Substitutions in a nanobody against a DUF2630 family protein

The target is a DUF2630 family protein from Actinomycetes: MAEKDIDAPDWVDQDLLTKDEAAERLDEEIVLVRERLARLEAGSAGPDPESAIAMVRRRLVAMEELRTSLREELETAAP

The starting nanobody, numbered sequentially along its chain: EVQLQASGGGLVQAGGSLRLSCAASGRLSLDLAVAWFRQAPGKEREFVTAIAISDGRTSYTDSVKGRFTISRDNAKNTVYLEMNSLKPEDTAVYYCATLPRFLFPYAGNEDLAQYWGQGTQVTVSS

Computed backbone of the complex, before any changes:
Amino acid sequence: MAEKDIDAPDWVDQDLLTKDEAAERLDEEIVLVRERLARLEAGSAGPDPESAIAMVRRRLVAMEELRTSLREELETAAP
Amino acid sequence: EVQLQASGGGLVQAGGSLRLSCAASGRLSLDLAVAWFRQAPGKEREFVTAIAISDGRTSYTDSVKGRFTISRDNAKNTVYLEMNSLKPEDTAVYYCATLPRFLFPYAGNEDLAQYWGQGTQVTVSS
Repeated sequence: MAEKDIDAPDWVDQDLLTKDEAAERLDEEIVLVRERLARLEAGSAGPDPESAIAMVRRRLVAMEELRTSLREELETAAP
Repeated sequence: EVQLQASGGGLVQAGGSLRLSCAASGRLSLDLAVAWFRQAPGKEREFVTAIAISDGRTSYTDSVKGRFTISRDNAKNTVYLEMNSLKPEDTAVYYCATLPRFLFPYAGNEDLAQYWGQGTQVTVSS
């Protein structure tokens, strides 16, 4: 079948079509996750706040690492 | 605030089948993917499979390809994991989790998941 997408050919990996979208969405999500982490660190009540903080912090690190990788790729490709 | 409930685990003989369900308390929006992870006793939790809710795209770890099938029923806010040809090595607690759809290519990284369900035990006897 014809794979002529609008500006975004589908010849290598369909997920490459979403990289700049993913980077922008990561920026938005990282802001929200940082806010959640700040609330937890400020003394959110809960049965195990140390576990919640650790999990959210690990997620934030993973998201920031991915964002950095995607941003570097996009910035070297864009003028 | 999505709460997830994994269910359908149990004891089954090798070669047998089970179907797990991951039911969401809230709406599974089209912006999500659902992933299954499993953790055997004394081992690290590992990725099994994932499905994107909007388009049904799937990904599987190599050890389950051809034996496990993930599917979704958007009307019921439920994702299913049909497990066939079960082996003792599939014995584990199975967990489901959500992640944003845009992160689907990275679903193997459990640290990117946002909401987790309680696990369901699958035990495969020889």

Every structure and every effect on binding described here is predicted by computation rather than measured.

1. With the starting nanobody as the reference, what does R101E do in CDR3, where the arginine has no steady target contact? Prediction: it is expected to weaken binding greatly, and the nanobody cannot be placed with confidence. Lost contacts do not explain this, though the target's nearby D15 might repel a glutamate.

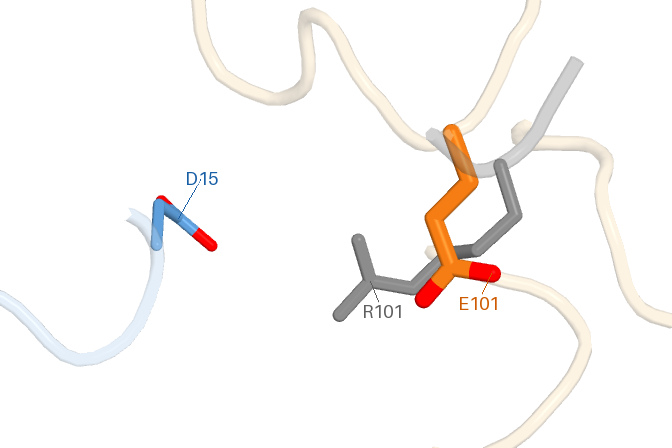
R101E near target D15, with the old side chain gray, the new one orange and the target blue. The close-ups each come from a single predicted structure, whose polar contacts are dashed; the text counts only contacts that most of the models share.

2. The nanobody's D31, in CDR1, also lacks a steady partner, so what follows from D31S? Prediction: modelled binding is about unchanged, and the substitution is not kept. The nanobody shifts on the target, but serine finds no lasting contact either.

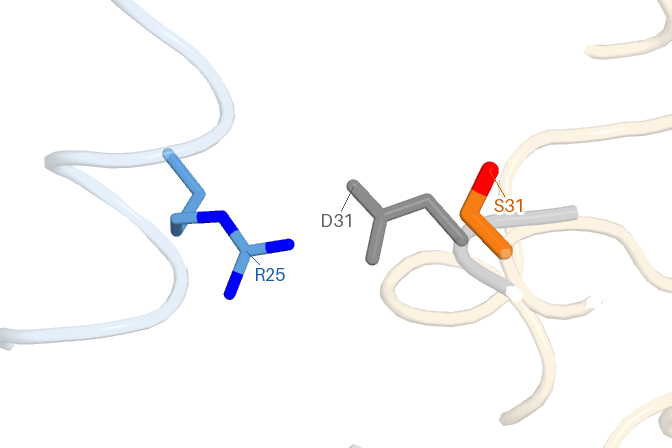
D31S beside target R25.

3. In CDR3, F102 rests against the target's helical residues A22, R25, L26 and E29, and Y106 against its L66. How does F102Q+Y106V fare? Prediction: it comes out far behind, with no reliable docking. Removing both rings probably costs hydrophobic packing, though neither substitution can be blamed alone.

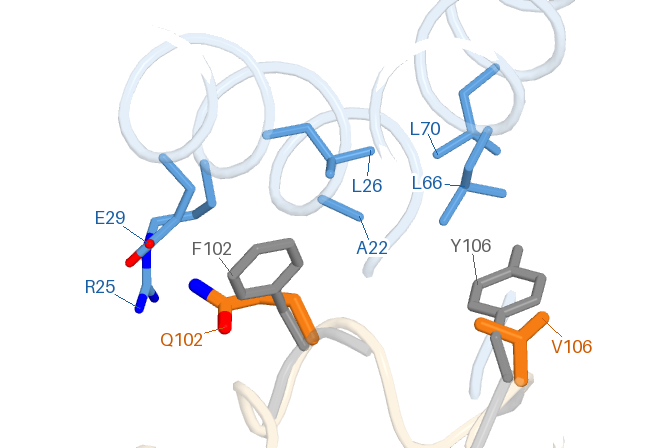
F102Q+Y106V with target A22, R25, L26, E29, L66 and L70.

4. What about D31F+F102I+L103I? The nanobody's D31 has no steady partner, its F102 lies on the target's A22 to E29 stretch, and its L103 grazes target L26 and L66. Prediction: computed binding weakens sharply, and no convincing complex forms. Branched isoleucine may fill the ring's place poorly, but the three substitutions are not separated.

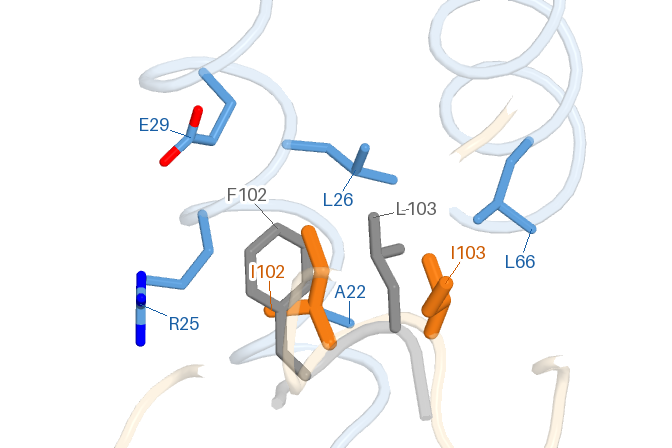
F102I+L103I among target A22, R25, L26, E29 and L66.

5. R57 in CDR2 brushes target Q14 and D15, and P105 in CDR3 brushes that same D15. What does R57L+P105K change? Prediction: the design comes out level, so the reference stays. The nanobody shifts, its leucine holds no contact, and its lysine only skims target D15 despite their opposite charges.

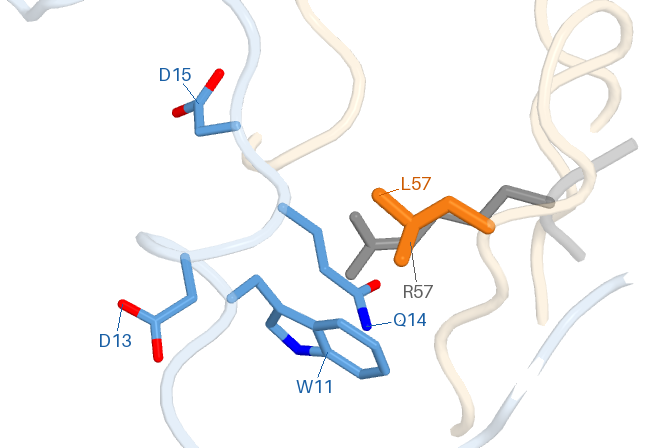
R57L near target W11, D13, Q14 and D15.

6. How does F102I+P105K+A113D compare? It alters the nanobody's ring on target A22, R25, L26 and E29, its proline near target D15, and an alanine whose backbone hydrogen-bonds to target R59. Prediction: it falls far behind, with no dependable placement. P105K is tolerated in design 5, so suspicion falls on the other two substitutions.

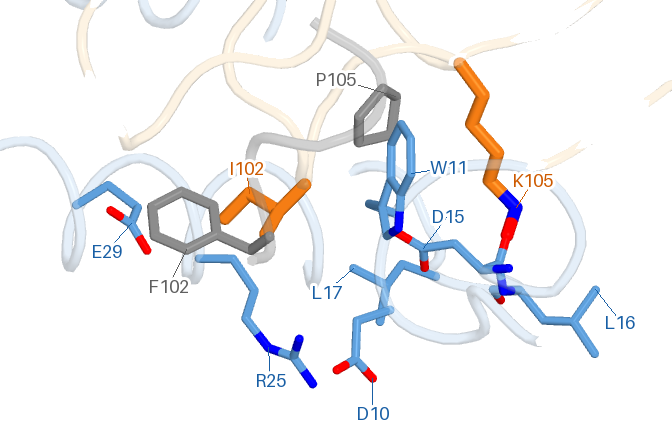
F102I+P105K with target W11, D15, L16, L17, R25 and E29.

7. What if R57S alone shortens the nanobody arginine that grazes target Q14 and D15? Prediction: expected binding stays about the same, and the start remains the reference. Serine has no steady partner, while the nanobody shifts and its Y106 reaches target L70. The arginine's light contacts appear dispensable.

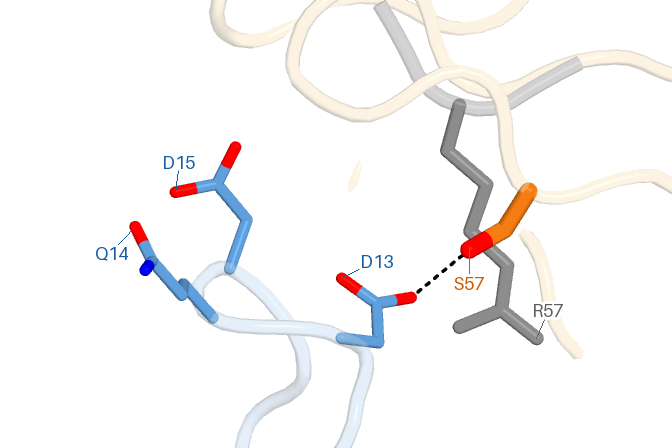
R57S beside target D13, Q14 and D15.

8. Staying in CDR2, where D55 has no steady contact and R57 skims target Q14 and D15, what does D55N+R57Y do? Prediction: it is expected to strengthen binding, and becomes the reference. In a shifted pose, the nanobody's N55 hydrogen-bonds to target D13 and D15, and its Y57 lies against target W11, V12 and D13. Its R101 gains a salt bridge to target D13, and its Y106 reaches target L70. Removing a negative charge and adding a ring plausibly both suit this acidic, partly hydrophobic loop, but their shares are unknown.

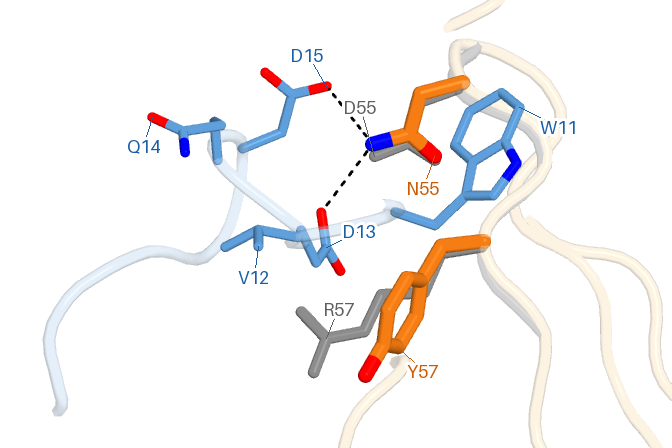
D55N+R57Y with target W11, V12, D13, Q14 and D15.

9. The nanobody's L103 now sits against target L26. What happens with L103F? Prediction: the design comes out far behind the reference. The ring touches target L26, M63 and L66, but nanobody Y57 loses target D13 and nanobody Y106 loses target L70. Extra bulk may win local contacts while disturbing the wider fit.

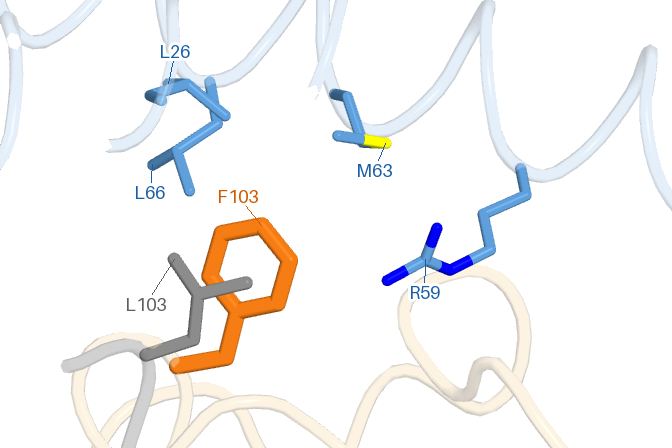
L103F among target L26, R59, M63 and L66.

10. With nanobody Y57 on target W11, V12 and D13, and nanobody R101 paired with that D13, what is the effect of Y57R+R101E? Prediction: modelled binding weakens. The restored arginine finds no steady partner, the glutamate merely grazes target L16, and nanobody N55 loses its hydrogen bond to target D13. Lost packing and charge repulsion could both contribute.

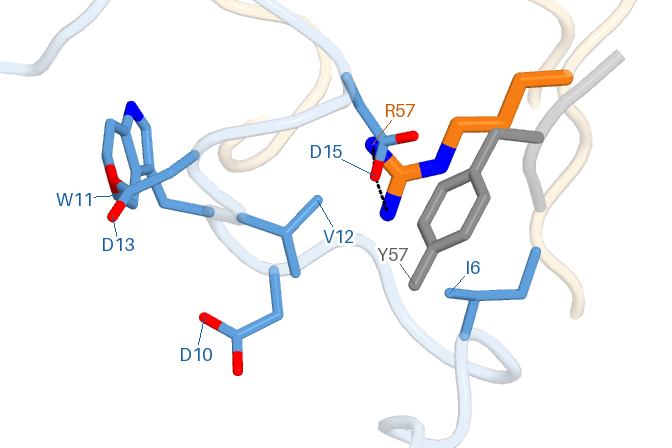
Y57R near target D10, W11, V12, D13 and D15.

11. What if R101I alone replaces the nanobody arginine that bridges to target D13? Prediction: this design comes out behind. Isoleucine only brushes target L16. Nanobody P105 picks up target W11, but nanobody Y57 loses it, and nanobody N55 lets go of target D13. The arginine seems to help seat the acidic loop in a way that neither isoleucine nor glutamate can.

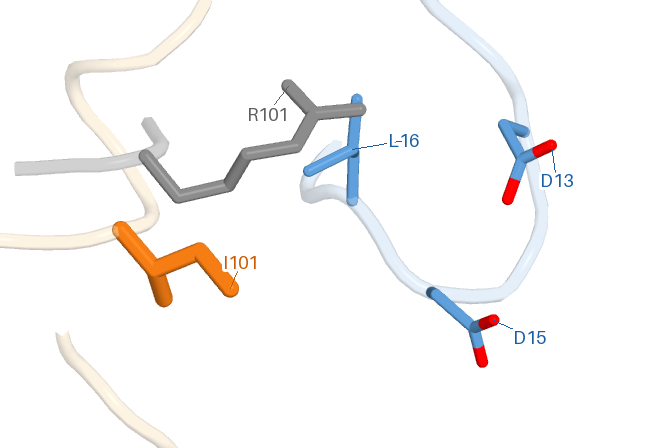
R101I with target D13, D15 and L16.

12. In the reference, nanobody F102 nestles against target L17, R25 and L26. How does F102D fare? Prediction: binding is computed to weaken greatly, and the complex has no trustworthy arrangement. Aspartate could in principle pair with the arginine, but cannot cover the leucines. This single substitution suggests a need for a large nonpolar side chain, consistent with the earlier designs that remove the ring.

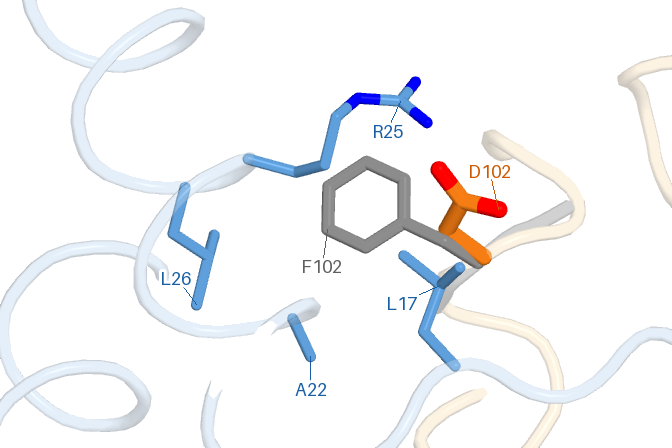
F102D among target L17, A22, R25 and L26.

13. What comes of R101S+Y106P+Q114S? In that order, these CDR3 positions supply a salt bridge to target D13, packing against target L66 and L70, and packing against target R59. Prediction: the design trails far behind and cannot be docked reliably. Several contacts are at stake together, and proline may also distort the loop, so no single cause stands out.

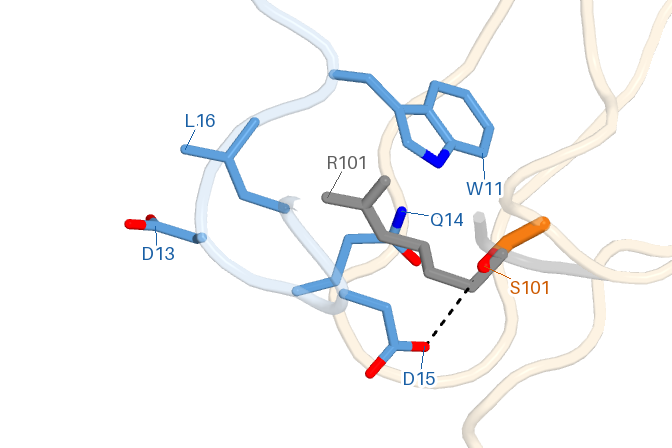
R101S near target W11, D13, Q14, D15 and L16.

14. Nanobody Y57 covers target W11, V12 and D13, while L112 in CDR3 contacts target A62 and M63 and makes a backbone hydrogen bond to target R59. What does Y57H+L112P do? Prediction: expected binding drops steeply, leaving the pose uncertain. Histidine offers less surface, and proline constrains the backbone while removing leucine's reach. Either could be responsible.

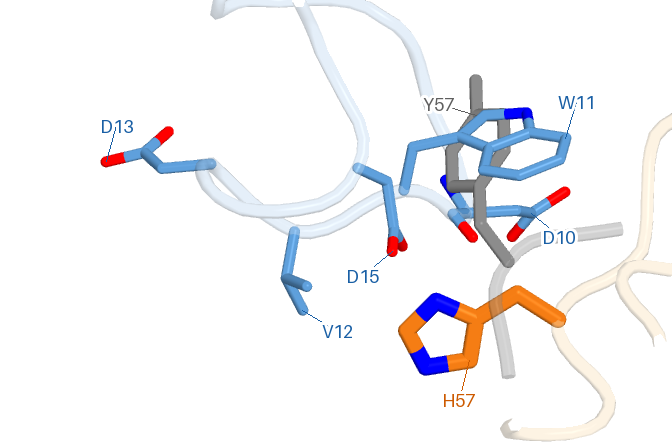
Y57H with target D10, W11, V12, D13 and D15.

15. What about F104I+A113Y in CDR3, where F104 has no steady contact and the A113 backbone hydrogen-bonds to target R59? Prediction: it finishes about even and is not carried forward. Isoleucine stays unengaged and tyrosine only skims target R59. Nanobody N55 and Y57 lose target D13, and the latter also loses target W11, so the contacts alone do not explain the tie.

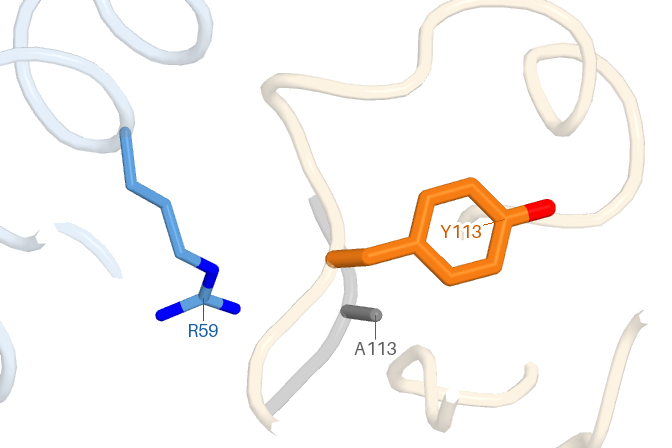
A113Y beside target R59.

16. A52 in CDR2 and L99 in CDR3 have no steady partners, while S54 in CDR2 hydrogen-bonds to target D15. How does A52K+S54R+L99A compare? Prediction: it comes out ahead, and all three substitutions enter the reference. Nanobody K52 forms salt bridges with target D13 and D15 and a hydrogen bond to the latter's backbone. The new arginine just grazes target D15, and the alanine has no steady contact. Nanobody R101 trades its bridge to target D13 for packing against target D15. Lysine's fit to the acidic loop is an attractive explanation, but it is not tested alone.

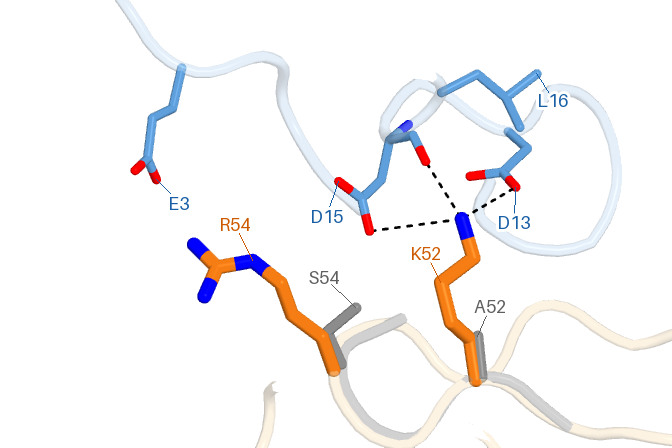
A52K+S54R with target E3, D13, D15 and L16.

17. P100 in CDR3 makes only glancing contact with target E29 and R59. What does P100L bring? Prediction: it is expected to strengthen binding, and joins the reference. Leucine settles against target E29, while nanobody L103 and P105 gain packing on target L26 and L16 respectively. Nanobody A113 loses its backbone hydrogen bond to target R59. A longer side chain and freer backbone may let CDR3 fit more closely.

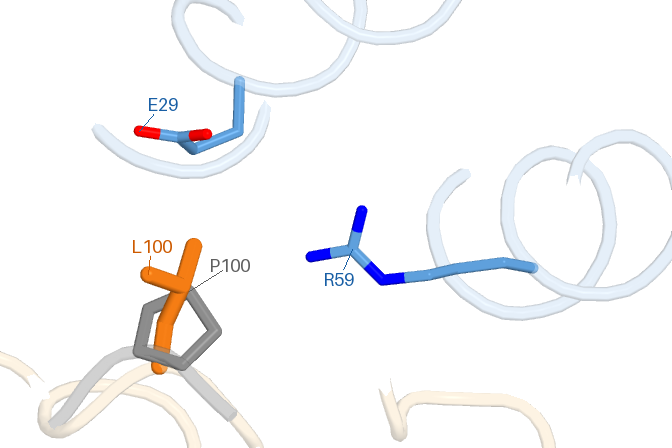
P100L with target E29 and R59.

18. Nanobody Q114 lies against target R59, so what follows from Q114D? Prediction: the design lands behind the reference. Aspartate keeps the packing and adds a salt bridge to target R59. Nanobody R54 also bridges to target D15, while nanobody K52 loses its hydrogen bond to that residue's backbone. Perhaps the new pairs do not repay this loss and the cost of stripping water from a charge, but the contacts leave the reason open.

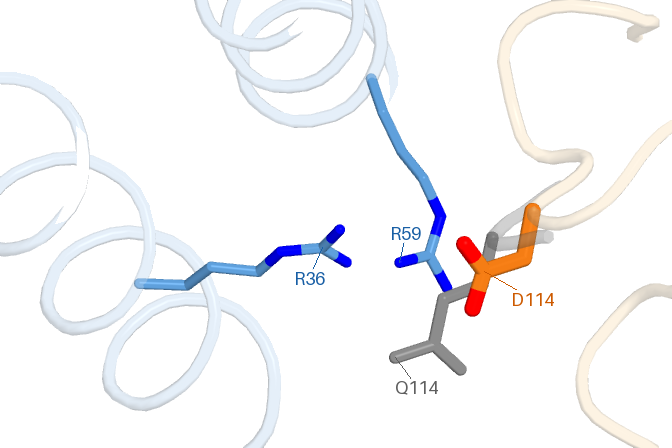
Q114D near target R36 and R59.

19. Nanobody P105 rests on target L16, and nanobody L112 holds target A62 and M63 while its backbone bonds to target R59. What does P105V+L112H do? Prediction: modelled binding weakens greatly, with no credible placement. Polar histidine may suit that nonpolar patch poorly, and valine may alter the loop's shape. The two effects cannot be told apart.

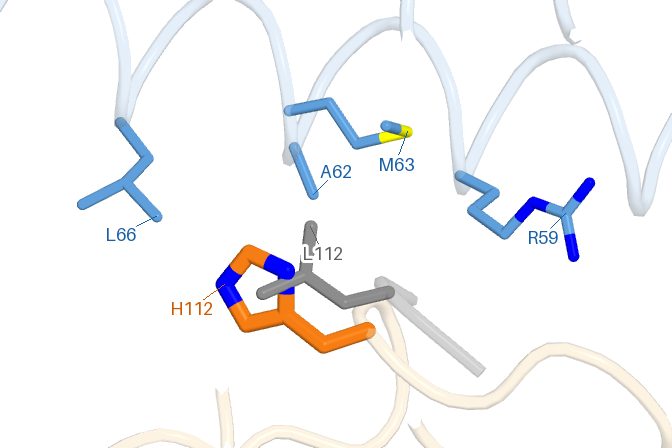
L112H among target R59, A62, M63 and L66.

The best overall is design 17, which carries A52K+S54R+D55N+R57Y+L99A+P100L and comes out far ahead of the start in the prediction, with a confidently modelled interface.

Its sequence is: EVQLQASGGGLVQAGGSLRLSCAASGRLSLDLAVAWFRQAPGKEREFVTAIKIRNGYTSYTDSVKGRFTISRDNAKNTVYLEMNSLKPEDTAVYYCATALRFLFPYAGNEDLAQYWGQGTQVTVSS

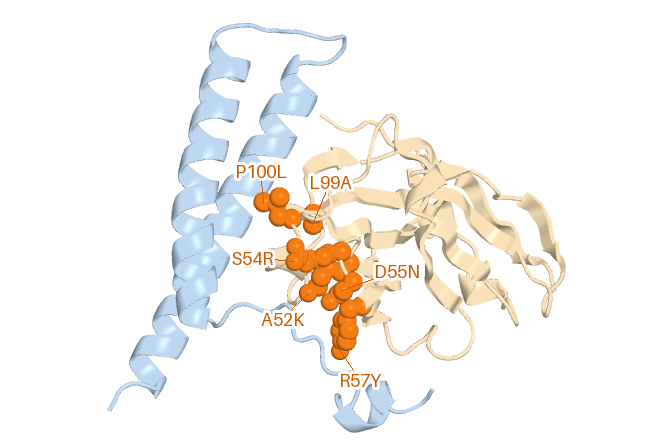
The final complex, with the target pale blue, the nanobody pale orange and side chains that differ from the start as orange spheres.

What, then, does this target want from a binder? Facing the target's acidic loop around D13 and D15, the predictions favor positive charges and hydrogen-bond donors, with an aromatic ring alongside. The nanobody supplies these through K52, N55, Y57 and R101, the last bridging to target D15 in the final model. The first three arrive in combined substitutions, so their individual worth is inferred.

Along the target's helices, the predictions favor well-fitted hydrophobic side chains from CDR3: F102 against target L17, R25, L26 and E29, L100 against target E29, and L103 against target L26. Nanobody Y106 on target L66 and nanobody L112 on target A62 and M63 also look worth keeping, though they are only ever changed alongside other positions. The final model adds salt bridges from nanobody D31 and D111 to target R25 and R58 respectively, and nanobody Q114 and W116 lie against target R59 and M55.

On the nanobody, the predictions argue against removing the ring at 102 or the positive charge at 101, enlarging 103 to phenylalanine, and placing aspartate at 114. Less certainly, they disfavor proline at 106 or 112 and histidine at 112. An extra contact or salt bridge does not by itself improve predicted binding, so each substitution has to be judged across the whole interface.